# Fitting a nanobody to a ribosomal L7/L12 domain protein

A helical surface that mixes leucine and phenylalanine with lysine and glutamate poses an awkward problem: a binder has to cover the oily patches while accommodating the charges beside them. The target here, a bacterial ribosomal protein L7/L12 C-terminal domain-containing protein, presented such a surface to a nanobody. All structures and binding outcomes below were computed, and none was measured.

Target sequence: MVEKKIVDPKHYGLPPRTVLIKMGQKKFIIVIKRKSRIIMKDALMILKKAEIIKTKISGASVELEITAPICSKSIKFLKENGIKILKEIQD

Starting nanobody: QWQLVESGGGLVQAGGSLRLSCTASGFTVSTNIVGWYRQTAGNEREWVAFIADGGYTDYADSVKGRFTISRDNAKNTVYLQMNSLKPEDTAVYYCAARNFARNRESWGQGTPVTVSS

Predicted structure:
């Protein structure tokens, strides 16, 4: 059973408002809870955060959990750049 | 086998510029995320910039507006143009690529950059 913890994002070099879940040693989930649509500007910020985590933790995987719809361009971009989206909500 | 070779590091005065090059073999830079990272002695490696699949770029806040990442697909090379250099930019600079299929990273050897005040 893999323990799932909300962790302090500052420990991983991320802004304090980032909601970050750690699962085991090297799996991370960025959580975005909002109503407004996820667009390319947001996808770029998510990838930047993932790169910061991976720089600190070699071999880390980063996944995305969202509660808002996400545009098809952003879905493609994140998937092509190695970010798995948990529970896609398309427009 | 994925290989990356950095070049272009050196000694430069504050306010000066350098262009780093990262030449890849074994994979195509245009279809992979390639990043620049830097490390000072006794500190953790710091992400600097990436150029992603699709050509999109982003930067660490500390270098935004001063550094530009780009690529030349014909030469399979990624560049980091570093302008308005500061002593705090002194580090060994590495390029790296993420291999998503193997869940691995491939790193270059590093190229030292020293910025004198």
């Amino acid at each position: 059973m893999v323990e799932k913890k909300i962790v302090d994002p500052k420990h991983y070099g991320l802004p304090p408002r980032t909601v970050l879940i750690k699962m085991g040693q090297k799996k991370f989930i960025i959580v975005i809870k909002r109503k407004s649509r996820i667009i390319m500007k947001d996808a770029l910020m998510i990838l930047k955060k993932a790169e910061i985590i991976k720089t600190k933790i070699s071999g880390a995987s980063v996944e995305l959990e969202i509660t808002a719809p996400i545009c098809s361009k952003s879905i493609k971009f994140l998937k092509e750049n190695g970010i798995k989206i948990l529970k896609e909500i398309q427009d | 086998q994925w290989q990356l070779v950095e070049s272009g590091g050196g000694l430069v005065q504050a306010g000066g510029s350098l262009r780093l090059s990262c030449t890849a073999s074994g994979f195509t830079v245009s279809t992979n995320i390639v990043g620049w990272y830097r490390q000072t002695a006794g500190n953790e490696r710091e992400w600097v910039a990436f150029i992603a699949d699709g050509g999109y770029t982003d930067y660490a806040d500390s270098v935004k507006g001063r550094f530009t990442i780009s690529r030349d697909n014909a030469k399979n090379t990624v560049y980091l143009q570093m302008n308005s250099l500061k002593p705090e930019d002194t580090a060994v600079y590495y390029c790296a690529a993420r291999n998503f299929a193997r869940n691995r990273e491939s790193w270059g050897q590093g190229t030292p950059v020293t910025v004198s005040s």

Residues are numbered sequentially along each chain, not by an antibody scheme. Each variant was made from, and compared with, the best design up to that point, called the working design.

## 1. N103Q

N103, in the binder's CDR3 loop, had no stable contact with the target. With glutamine there, the binder was predicted to fall far short of the working design. The variant could not be placed reliably on the target, so contacts did not explain the cost of one extra methylene.

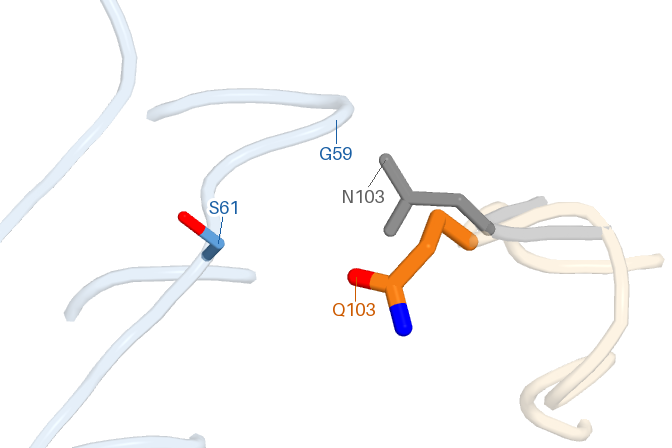
N103Q laid onto the earlier pose near target G59 and S61, with the old side chain gray, the new one orange and target residues blue. Only one of the repeated predictions is pictured each time, with dashes for its possible hydrogen bonds; the text counts only contacts that most of the models share.

## 2. Y56P

Proline replaced Y56 in CDR2, which had rested against target L44 and F77. Predicted binding improved, and Y56P was carried forward. The proline still touched F77, though not L44 in this model. Its ring restricts the backbone and may have steadied the loop beside this hydrophobic patch.

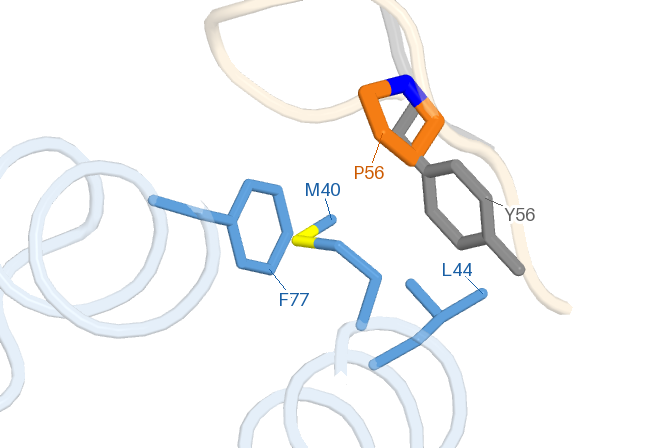
Y56P with target M40, L44 and F77.

## 3. A52V

The CDR2 alanine lying against target F77 became valine. The modelled grip loosened drastically, and no reliable pose emerged. Valine's branched side chain probably needed more room than this spot allowed.

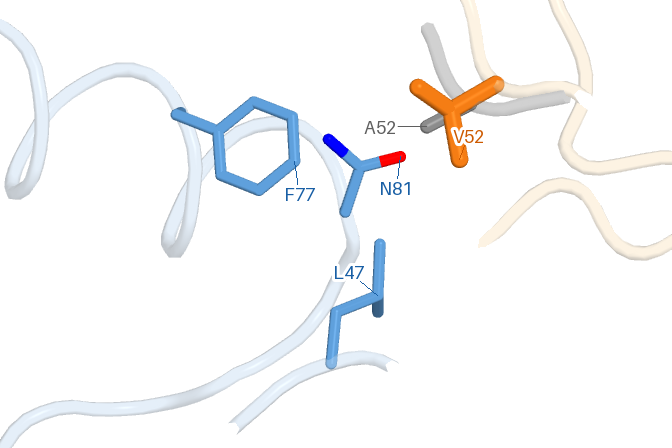
A52V with target L47, F77 and N81.

## 4. D53I

D53 in CDR2 made a backbone hydrogen bond to target N81 and held its negative charge near target E80. With isoleucine in its place, the binder was expected to outbind the working design, and the substitution was kept.

I53 preserved the hydrogen bond and packed against both E80 and N81, while binder I33 shifted from target E51 to N81. Relief of charge repulsion, together with a well-fitting shape, likely accounted for the gain.

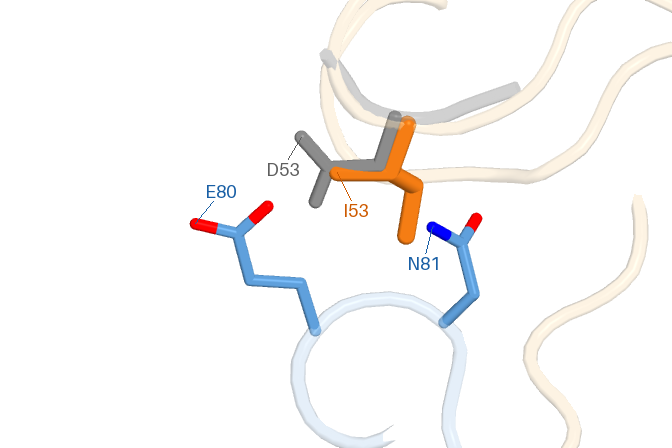
D53I with target E80 and N81.

## 5. D58E and E105N

D58 in CDR2 touched target L44, and E105 in CDR3 hydrogen-bonded to target S58. With glutamate at 58 and asparagine at 105, computed binding improved, and both joined the working design.

E58 still touched L44, N105 had no lasting contact, and binder R45 lost its packing against target T55. These contacts did not explain the gain, and neither substitution could be credited alone.

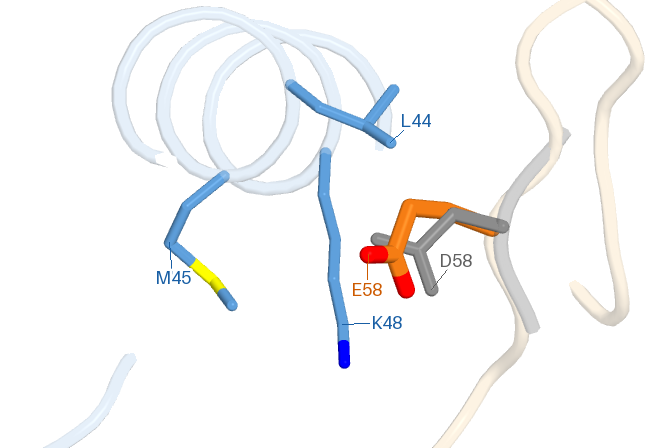
D58E with target L44, M45 and K48.

## 6. F50Y

This substitution added a hydroxyl to the CDR2 ring nestled among target L44, L47, K48 and E51. The predicted grip became far weaker, with no dependable bound arrangement. The hydroxyl may have lacked space, or been buried without a hydrogen-bond partner.

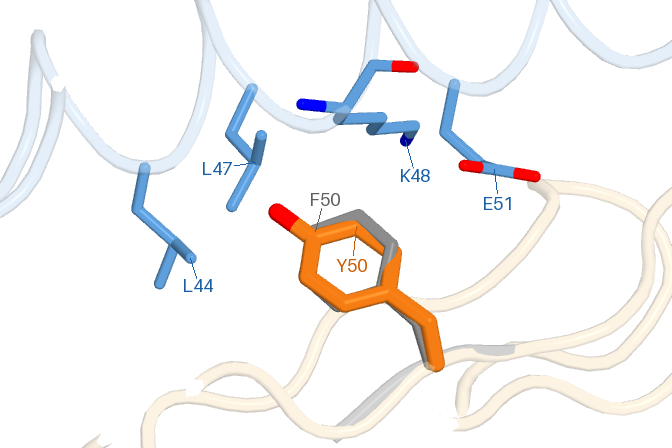
F50Y laid onto the earlier pose, with target L44, L47, K48 and E51.

## 7. N105V

Binder N105 had no persistent partner on the target. Carrying valine instead, the binder was predicted to track the working design closely, so asparagine stayed. Valine found no partner either, and binder N103 lost a hydrogen bond to the backbone of target G59 at little apparent cost.

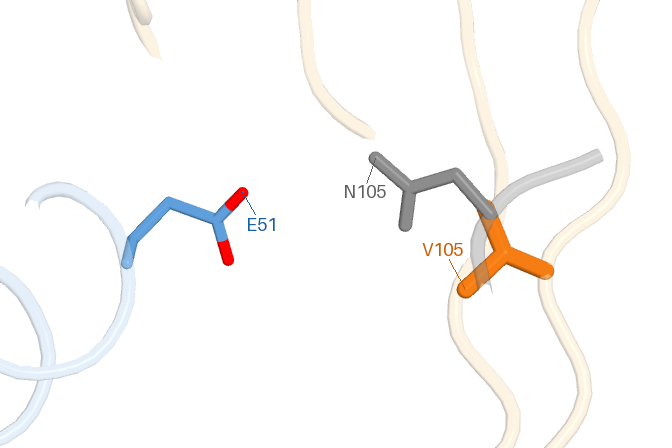
N105V with target E51.

## 8. I53L and R98K

Binder I53 lay against target E80 and N81, while R98 in CDR3 formed a salt bridge with target E51 and leaned on target K54. With leucine and lysine in their respective places, predicted binding deteriorated sharply. No trustworthy pose was found. Both substitutions were chemically conservative, and this variant alone could not separate their effects.

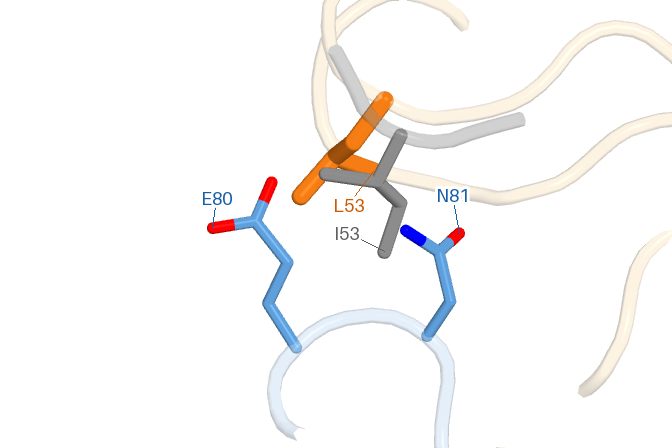
I53L laid onto the earlier pose, with target E80 and N81.

## 9. N32Y

Tyrosine replaced N32, a CDR1 residue with no consistent target contact. The modelled grip stayed much as it was, and the substitution was not kept. Binder I33 gained contact with target L47, but the tyrosine itself engaged nothing, presumably because it lay outside the interface.

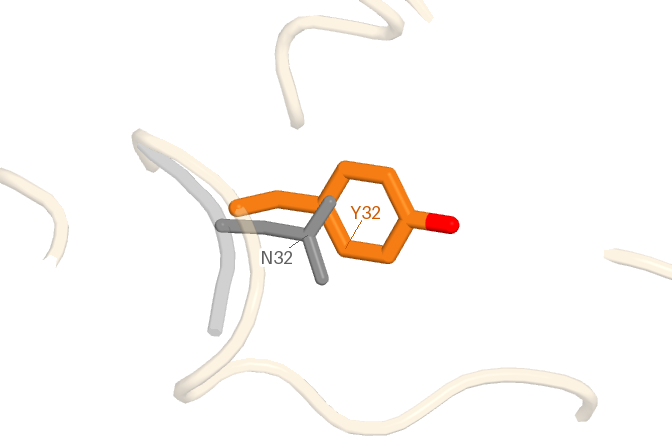
N32Y, with no target residue close enough to be drawn.

## 10. R98N

Binder R98 paired with target E51 and packed against target K54, despite sharing that lysine's charge. With asparagine there, the binder was expected to underperform the working design. N98 only grazed those residues, and binder F50 lost target L44, although binder I33 gained target L47. Losing the salt bridge probably outweighed any relief from repulsion.

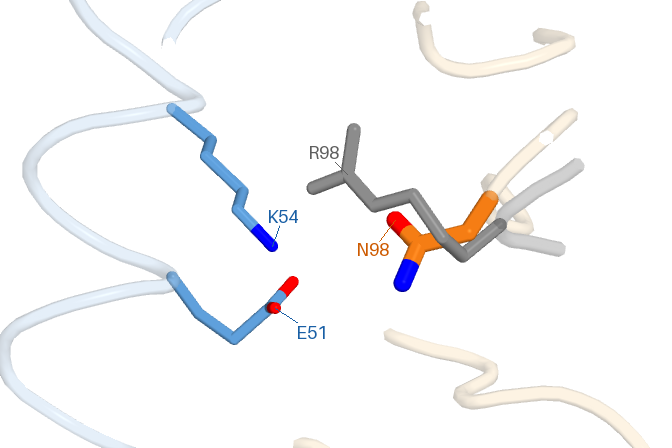
R98N with target E51 and K54.

## 11. R104Q

Glutamine replaced R104 in CDR3, which had only brushed target S58. Computed binding held steady, and the working design was unchanged. Q104 made no sustained contact, suggesting that this arginine's charge mattered little at the interface.

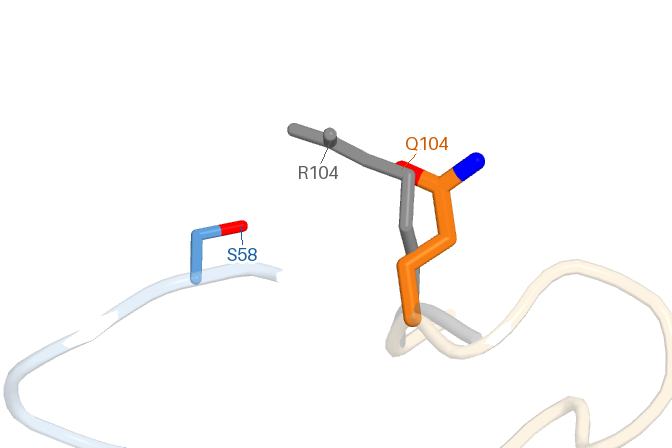
R104Q with target S58.

## 12. F50L

Binder F50, whose ring spanned target L44, L47, K48 and E51, became leucine. The predicted grip loosened, and L50 reached only E51. Hydrophobicity alone seemed insufficient: taken with the tyrosine result, this pointed to a need for a broad, nonpolar ring.

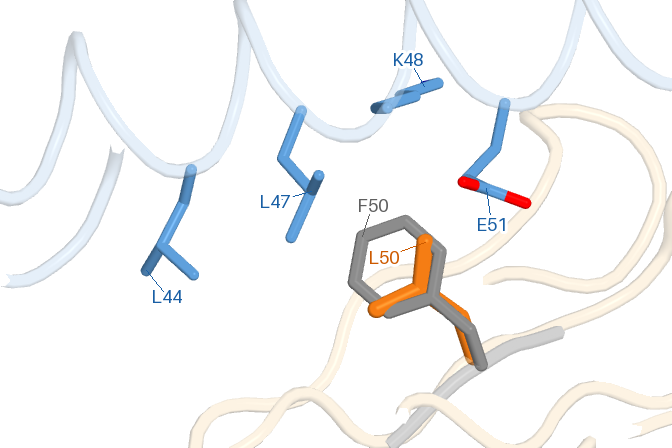
F50L with target L44, L47, K48 and E51.

## 13. R98K

Binder R98, the partner of target E51 and neighbor of K54, became lysine with no accompanying change. The variant was predicted to roughly match the working design, which kept its arginine.

K98 retained both the salt bridge and the packing, so either long, positive side chain appeared to serve. That implicated I53L in the eighth variant's large drop, alone or in combination with R98K, perhaps because leucine branches differently from isoleucine.

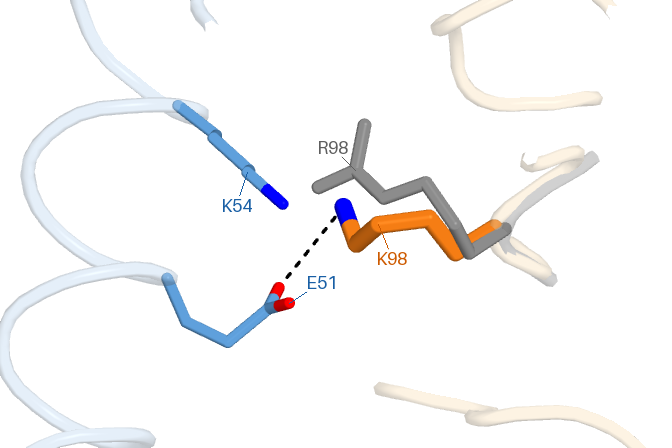
R98K with target E51 and K54.

## 14. I53S

Serine replaced binder I53, which had packed against target E80 and N81. Modelled binding declined. The backbone hydrogen bond to N81 survived and binder I33 gained target L47, but the packing at position 53 disappeared. Since serine is also uncharged, isoleucine's advantage probably went beyond removing aspartate's charge.

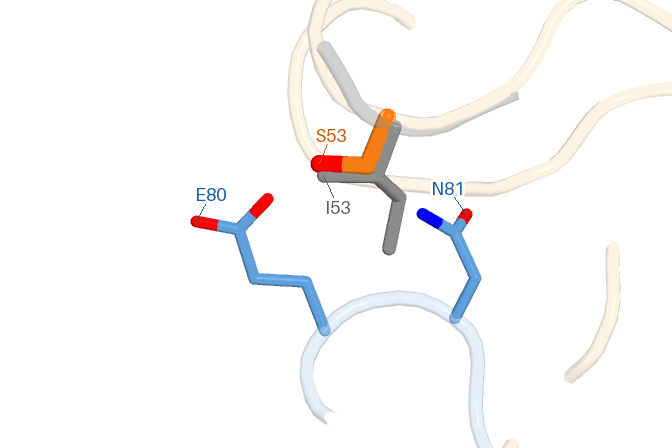
I53S with target E80 and N81.

## 15. E58Y

Binder E58, which touched target L44, was exchanged for tyrosine. The computed grip weakened.

Y58 reached target L44, M45 and K48, and new contacts elsewhere included hydrogen bonds from binder Y37 to target T55 and from binder N103 to target G59. However, binder F50 lost target L44 and E51, and binder Y59 lost its backbone hydrogen bond to target K48. The bulky ring seemingly made its contacts at the expense of more valuable ones.

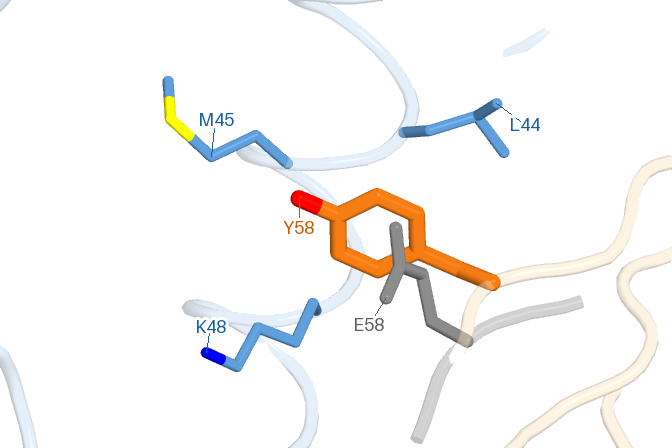
E58Y with target L44, M45 and K48.

## 16. T57F and E58Y

In CDR2, T57 skimmed target L44 while E58 packed against it. With phenylalanine at 57 and tyrosine at 58, the binder was predicted to trail the working design.

F57 found no stable contact. Y58 hydrogen-bonded to the backbone of target L44 and lay against L44, L47 and K48. Binder F50 lost L44 and K48, and binder Y59 again lost its hydrogen bond. This resembled the disruption from E58Y alone, which T57F did not appear to repair.

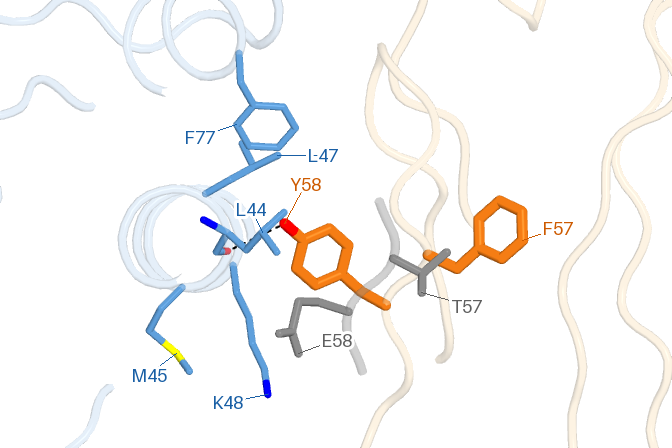
E58Y and T57F with target L44, M45, L47, K48 and F77.

## What this target wants from a binder

The best design overall was the fifth variant, carrying D53I, Y56P, D58E and E105N. It was predicted to bind far better than the start, with moderate confidence in its modelled interface.

Final nanobody: QWQLVESGGGLVQAGGSLRLSCTASGFTVSTNIVGWYRQTAGNEREWVAFIAIGGPTEYADSVKGRFTISRDNAKNTVYLQMNSLKPEDTAVYYCAARNFARNRNSWGQGTPVTVSS

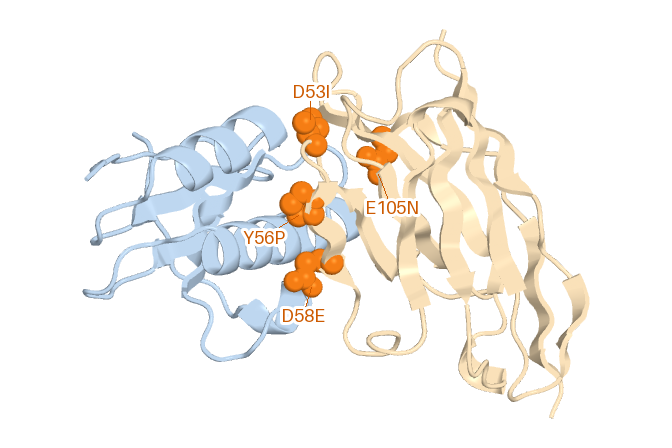
The whole final complex, with the target pale blue, the binder pale orange and side chains that differ from the start as orange spheres.

In CDR2, the predictions favored closely fitted nonpolar side chains: phenylalanine at 50 across the target helix from L44 to E51, a small alanine at 52 against target F77, isoleucine at 53 against target E80 and N81, and proline at 56 beside target L44 and F77. At binder position 58 they preferred glutamate to tyrosine. In CDR3, they favored arginine or lysine at 98 to reach target E51.

Other modelled contacts went untested. Binder framework residues Y37 and W47 covered target T55, with W47 also touching K48 and I52. Binder E44 and D61 formed salt bridges with target K56 and K48 respectively, and binder F100 rested on target N81 and G82.

The predictions tolerated N32Y, R104Q and N105V, though N103Q showed that few contacts did not guarantee freedom to substitute. They argued against a hydroxyl or a smaller side chain at binder position 50, extra bulk at 52, aspartate, serine and probably leucine at 53, and a short, neutral residue at 98. Nor did they favor new contacts that disturbed the packing of binder F50.